Client: Which surface does the binder cover? The target is the thiamine biosynthesis protein ThiS from Verrucomicrobiota: MAAKVIVFMNGKARQVNSDRTVMEIVGEMKLEPSSVLVERNGEALLRQEWGEKKVEHGDRLEFVKVVAGG

The starting design is an antibody Fv: VH: QVQLVESGGGLIQPGGSLRLSCAVSGFTVSGNSMTWVRQAPGKGLEWVSVIYDDGDTDYADSVVGRFTISRDNSKNTLYLQMNSLRAEDTAVYYCASLVEFDSGNKYFVYWGQGTLVTVSS VL: DIQMTQSPSTLSASVGDRVTITCRASQSISKSLAWYQQKPGKAPKLLIYDASSLLSGVPSRFSGSGSGTEFTLTISSLQPDDFATYYCQQRYGSSPFTFGQGTKVDIK

In silico complex, binder last:
């Protein structure tokens, strides 16, 4: 059974199950995977890691949109 | 990691005013709904006010028109301006944050330790 | 306005006892019910949300049940750390966010 944990998404607290992956959270936030960068607890996550990285209680996720041309 | 610290409580005469502060670390005040809850000595918990993450506010009937909830996002601080204080406003005042759960419901997860307001002649 | 009524107001129990606290809502709140624990001089602590779900880190001896208007909090085997006051709170929709009156659990 997955634990009921609290994570922070760009500073917003949210309860999720600990079996949720970073990719699933990106989808919930309606973010285009190719258009965002993700930091987890201050470390960048490579996009290919998102499908296997599961959240833990207290995780801090920062989502930064990539602006083309910018 | 998360910390909420209330301040600004004290002794005040009826009709007076106080401003309570709640300094927040560990999450952003702007991204989360924030609330004030009070507890009179020896009594239960009473919800006082909320500021939702979209900035909308609401108040308990007992305080509407006298209390104003606000936030300063640059200082990551929640406020409660209390005017026209009455003896029945005497309580410990807690700030608390609402956290959205997978059901869509929001519950009071993070609490400060409270600040005492005493309204007495 | 949704009224929340707890019973009993106080109870005395010994370590190891099974303790049950009841909360009644004046109208259906589905499963939008939380239980909080509060010790003297401390802020409340969320134990149970959505009537029956335990927050991570809450001991498994705590359980919640109910839906609609009738809800229970159960402590299967009371421990010394469990002597406290317990509050239910309805979270149905938007404000106001009404609490029950509280149930104090004292050592026998």

Consultant: It covers mainly the strands and connecting loop from K4 to Q15, along with R20 and R60. Numbering is sequential along each chain. Binder residues carry HC or LC, for heavy or light chain, and the rest belong to the target. Every structure and outcome here is computed, and none is measured.

Client: The first trial is HC V99I in CDR-H3, where the valine rests against A13 and R14. Which way would binding move?

Consultant: Downward, the prediction says. No reliable pose emerges, so the new contacts are unknown. There may be no room for an extra carbon against this strand.

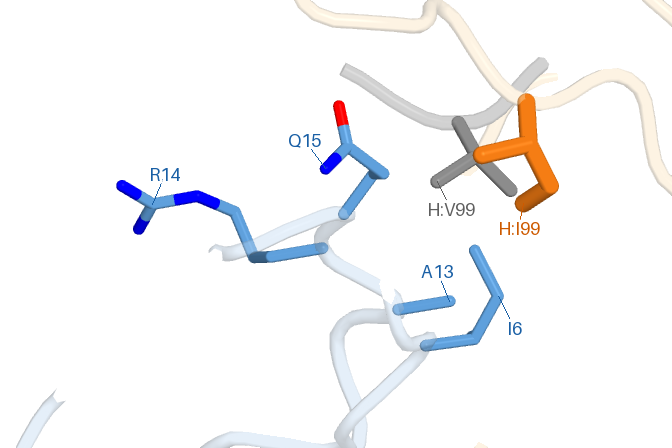
HC V99I near I6, A13, R14 and Q15, with the old side chain gray, the new one orange and target residues blue. Throughout, dashed lines are the polar contacts of just the one model drawn; the text goes by what most predictions agree on, which may be fewer bonds.

Client: In CDR-H1, HC G31 grazes K12, while HC N32 lies against K12 and hydrogen-bonds to the backbone of G11 and A13. What is the impact of HC G31L with HC N32S?

Consultant: Negative for predicted binding, and the pose becomes uncertain. Serine may be too short for those bonds, or leucine too bulky; the pair cannot tell us which.

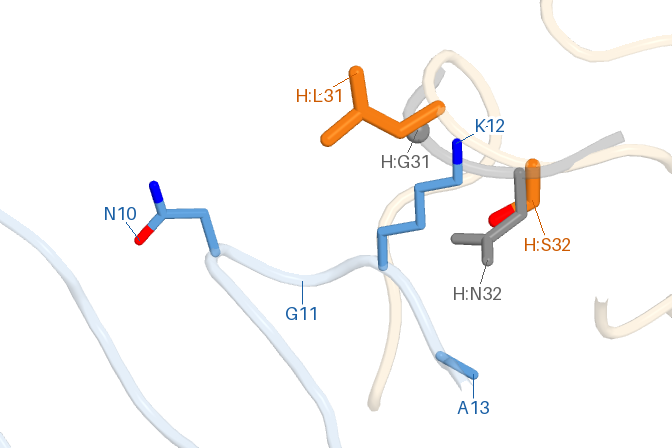
HC G31L and HC N32S beside N10, G11, K12 and A13.

Client: HC F101 in CDR-H3 touches Q15, and framework residue LC Y49 touches K4. Does a variant with HC F101P and LC Y49D keep, gain or lose binding?

Consultant: It is expected to lose binding, and has no dependable pose. Aspartate could in principle pair with K4, but two aromatic rings disappear and proline constrains the loop. Either replacement could be responsible.

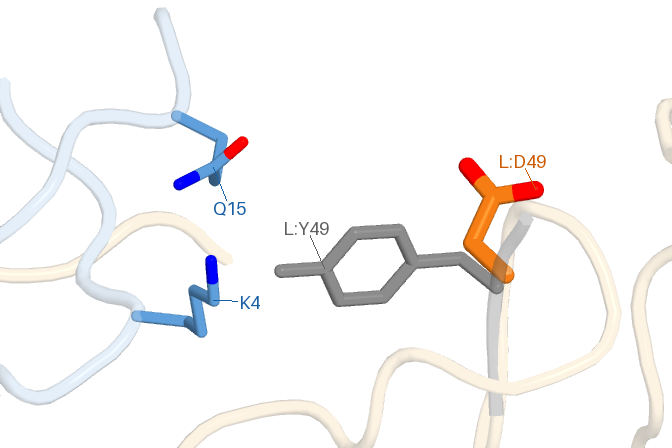
LC Y49D near K4 and Q15, laid onto the earlier design's pose.

Client: What does LC Y49P alone do to affinity, given that the tyrosine leans on K4?

Consultant: It raises predicted affinity greatly, making this the best design so far. Proline hardly reaches K4, but LC S53 now packs there, and HC D102 gains a salt bridge to R14. The benefit may come from the interface settling differently.

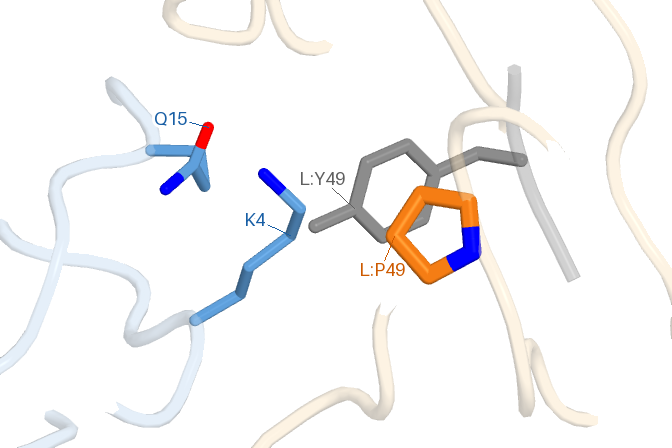
LC Y49P beside K4 and Q15.

Client: HC G26 in CDR-H1 bonds through its backbone to R60, and HC F101 now contacts both I6 and Q15. Suppose the best design so far acquires HC G26A and HC F101L. Where does binding go?

Consultant: Steeply downward in the prediction, with no trustworthy pose. Leucine may cover that patch less well than a flat ring, though the alanine could also contribute.

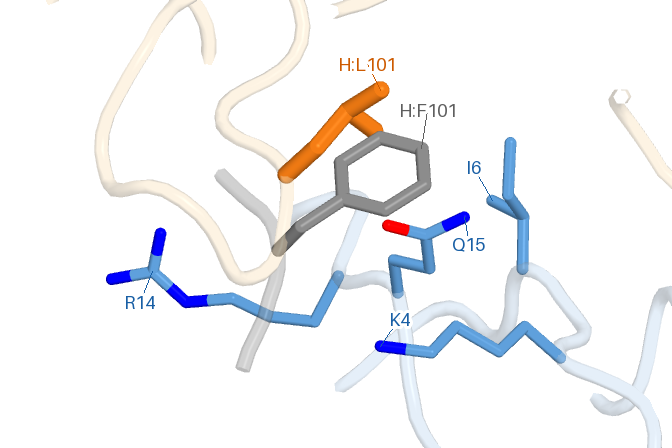
HC F101L with K4, I6, R14 and Q15.

Client: HC D102 in CDR-H3 forms salt bridges with R14 and R20 and a backbone hydrogen bond to Q15, but sits near the like-charged E28. How would you describe the effect of HC D102V?

Consultant: Negative, as modelled. Valine keeps the backbone bond and packs against Q15, but both salt bridges go. They apparently outweigh any repulsion from E28.

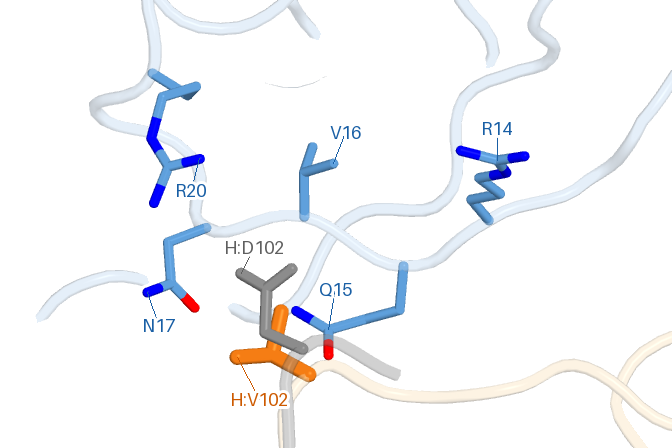
HC D102V among R14, Q15, V16, N17 and R20.

Client: LC P49 only brushes K4. Is LC P49I expected to keep, gain or lose binding?

Consultant: To lose a great deal, with no convincing pose. A branched side chain may not suit the arrangement that proline allows, but there are no contacts to confirm that.

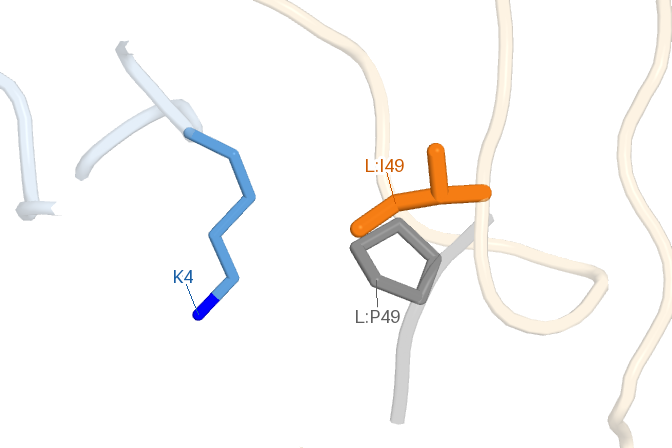
LC P49I next to K4.

Client: LC L55 in CDR-L2 lies against K4 and I6. What does LC L55H do to affinity?

Consultant: It sharply lowers predicted affinity and leaves the pose unresolved. A polar ring is probably a poorer partner than leucine for I6 and the hydrocarbon stem of K4.

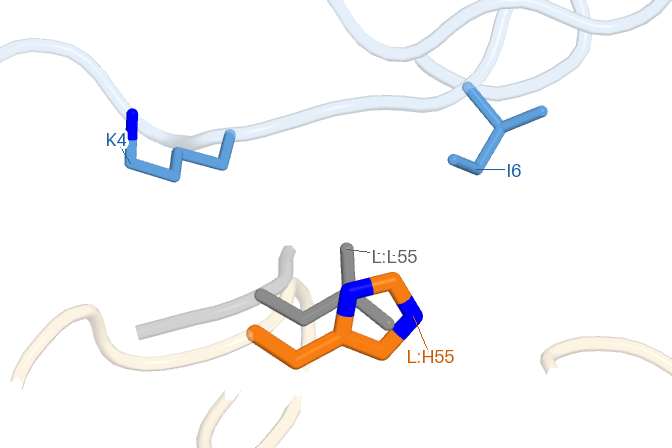
LC L55H beside K4 and I6.

Client: HC D102 still pairs with both arginines. If it becomes threonine, HC D102T, which direction does binding take?

Consultant: Most likely downward, by the prediction. Threonine keeps the backbone bond to Q15 and adds packing and another hydrogen bond there. Neutral polarity seems unable to substitute for the negative charge.

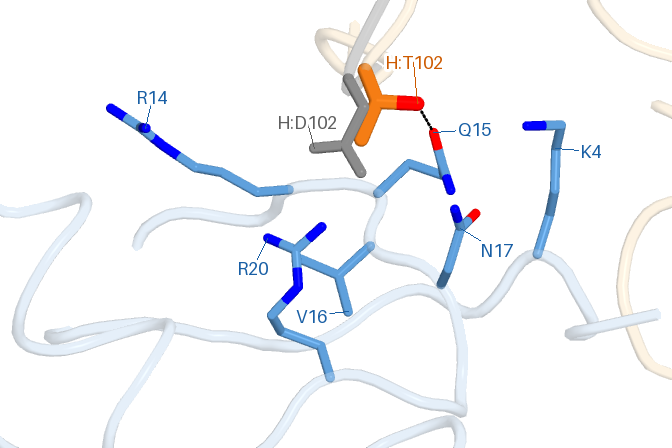
HC D102T with K4, R14, Q15, V16, N17 and R20.

Client: And the impact of HC F101E, replacing the ring that contacts I6 and Q15?

Consultant: Strongly negative for computed binding, with no credible pose. Although the target has several basic residues, this spot probably wants a broad nonpolar surface, which glutamate lacks.

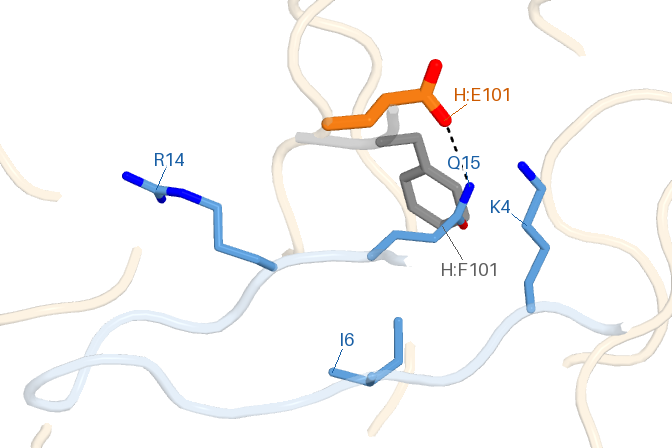
HC F101E near K4, I6, R14 and Q15.

Client: HC G31 makes only glancing contact with K12. Would HC G31A keep, gain or lose binding?

Consultant: It is predicted to gain, and becomes the best design so far, with LC P49 retained. Alanine packs against K12, and HC T28 adds contact with G11. A methyl group plausibly fills a small gap.

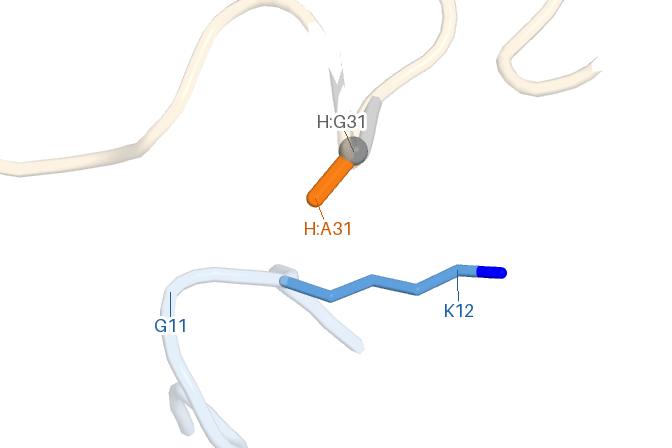
HC G31A beside G11 and K12.

Client: HC G26 has its backbone bond to R60, and LC P49 now rests on K4. What do HC G26D and LC P49F together do to affinity?

Consultant: They raise it in the prediction, so both carry forward in the best design so far. The aspartate keeps the bond to R60 without forming a salt bridge, and the phenylalanine spans K4 and Q15. HC E100 gains contact with R14, while HC D102 gains a backbone-to-backbone bond with Q15 and touches V16.

In exchange, HC T28 loses its backbone-to-backbone bond with G11, and LC S53 and LC L55 stop packing on K4. A closer fit of CDR-H3 along the strand may explain the gain, but neither replacement can be credited alone.

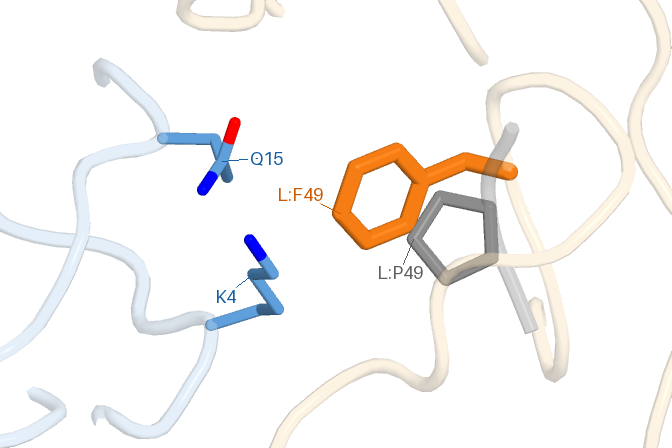
LC P49F with K4 and Q15.

Client: HC E100 lies against R14 and pairs its backbone with Q15, and LC L55 touches I6. With HC E100S and LC L55Y, where would binding head?

Consultant: Far downward, according to the prediction. Serine keeps the backbone bond but loses R14. Tyrosine still touches I6, yet neighboring LC S56 loses its backbone bond with K4 and its contact with V5. The shorter side chain, the bulkier one or both could be responsible.

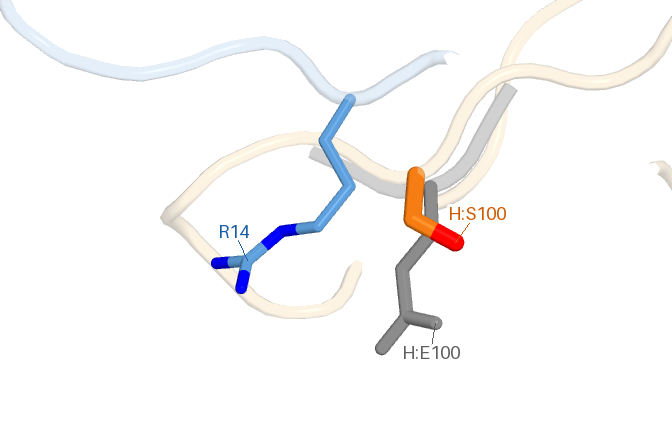
HC E100S beside R14.

Client: LC F49 contacts K4 and Q15. How would you rate LC F49W?

Consultant: Very negative for modelled binding. Tryptophan touches the same two residues, but HC D102 loses its backbone-to-backbone bond with Q15 and its contact with V16. The larger ring may nudge CDR-H3 off the strand.

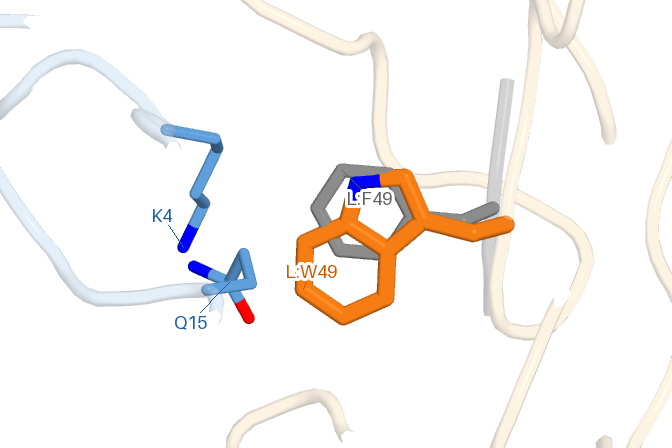
LC F49W near K4 and Q15.

Client: HC D102 now bridges R14 and R20, bonds to Q15 and touches V16. Does HC D102K keep, gain or lose binding?

Consultant: It is expected to lose heavily, and no pose is secure. A positive charge facing two arginines is probably repelled, consistent with the milder losses for neutral valine and threonine.

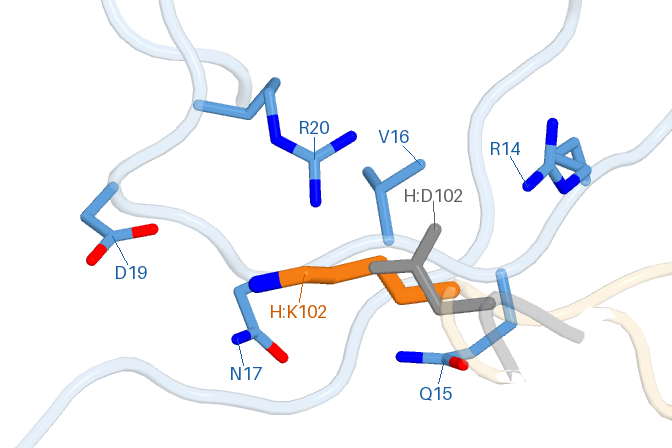
HC D102K among R14, Q15, V16, N17, D19 and R20, laid onto the earlier design's pose.

Client: HC F101 rests on Q15, and LC S53 in CDR-L2 just skims K4. What do HC F101I and LC S53R do to affinity?

Consultant: They lower predicted affinity considerably, leaving no reliable pose. Losing the ring may hurt, as may placing arginine near K4; this trial does not separate them.

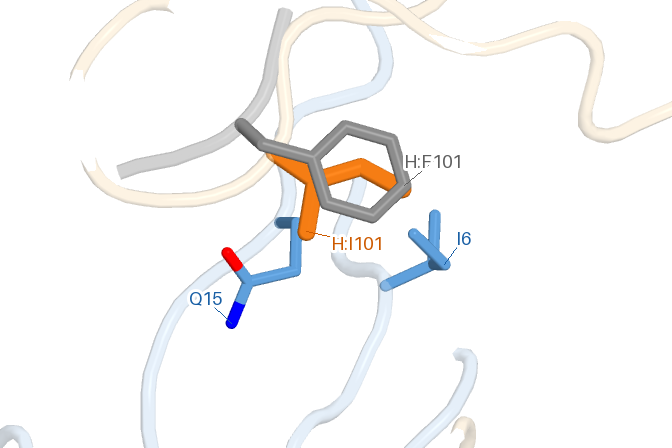
HC F101I near I6 and Q15, laid onto the earlier design's pose.

Client: Which design comes out best overall?

Consultant: The one with HC G26D, HC G31A and LC Y49F relative to the start. Its predicted binding is far better, though confidence in the modelled interface is only moderate. Its sequence is: VH: QVQLVESGGGLIQPGGSLRLSCAVSDFTVSANSMTWVRQAPGKGLEWVSVIYDDGDTDYADSVVGRFTISRDNSKNTLYLQMNSLRAEDTAVYYCASLVEFDSGNKYFVYWGQGTLVTVSS VL: DIQMTQSPSTLSASVGDRVTITCRASQSISKSLAWYQQKPGKAPKLLIFDASSLLSGVPSRFSGSGSGTEFTLTISSLQPDDFATYYCQQRYGSSPFTFGQGTKVDIK

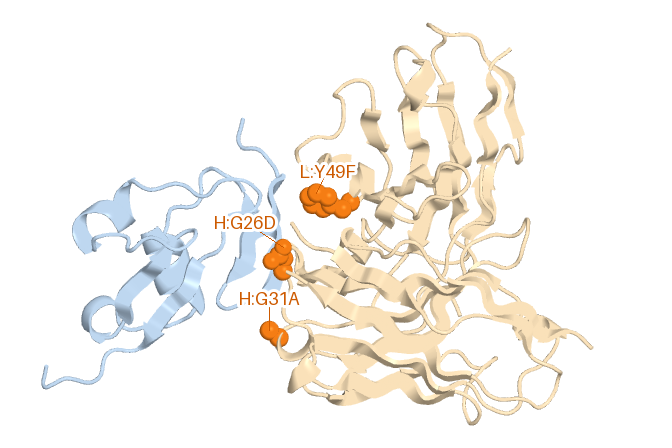
The whole final complex, with the target pale blue, the binder pale orange and side chains that differ from the start as orange spheres.

Client: So what does this target want from a binder?

Consultant: The predictions favor CDR-H3 lying along the strand from A13 to V16, with HC E100 and HC D102 pairing their backbones with Q15. They favor a negative charge at HC 102 for R14 and R20, phenylalanine at HC 101 against Q15, and compact valine at HC 99.

Around K12, they favor alanine at HC 31, with HC N32 bonding to the nearby backbone and HC D53 supplying a salt bridge. HC V2, HC F27 and HC Y110 cover F8, and the backbone of HC D26 meets R60, though those contacts have no separate test.

On the light chain, they favor leucine at LC 55 against I6, with LC S56 bonded to the backbone of K4. LC 49 follows no simple size rule: proline helps, and phenylalanine does well alongside HC G26D.

The replacements to avoid, on these predictions, are isoleucine or tryptophan at LC 49, histidine at LC 55, isoleucine at HC 99, glutamate at HC 101, and a neutral or especially a positive side chain at HC 102.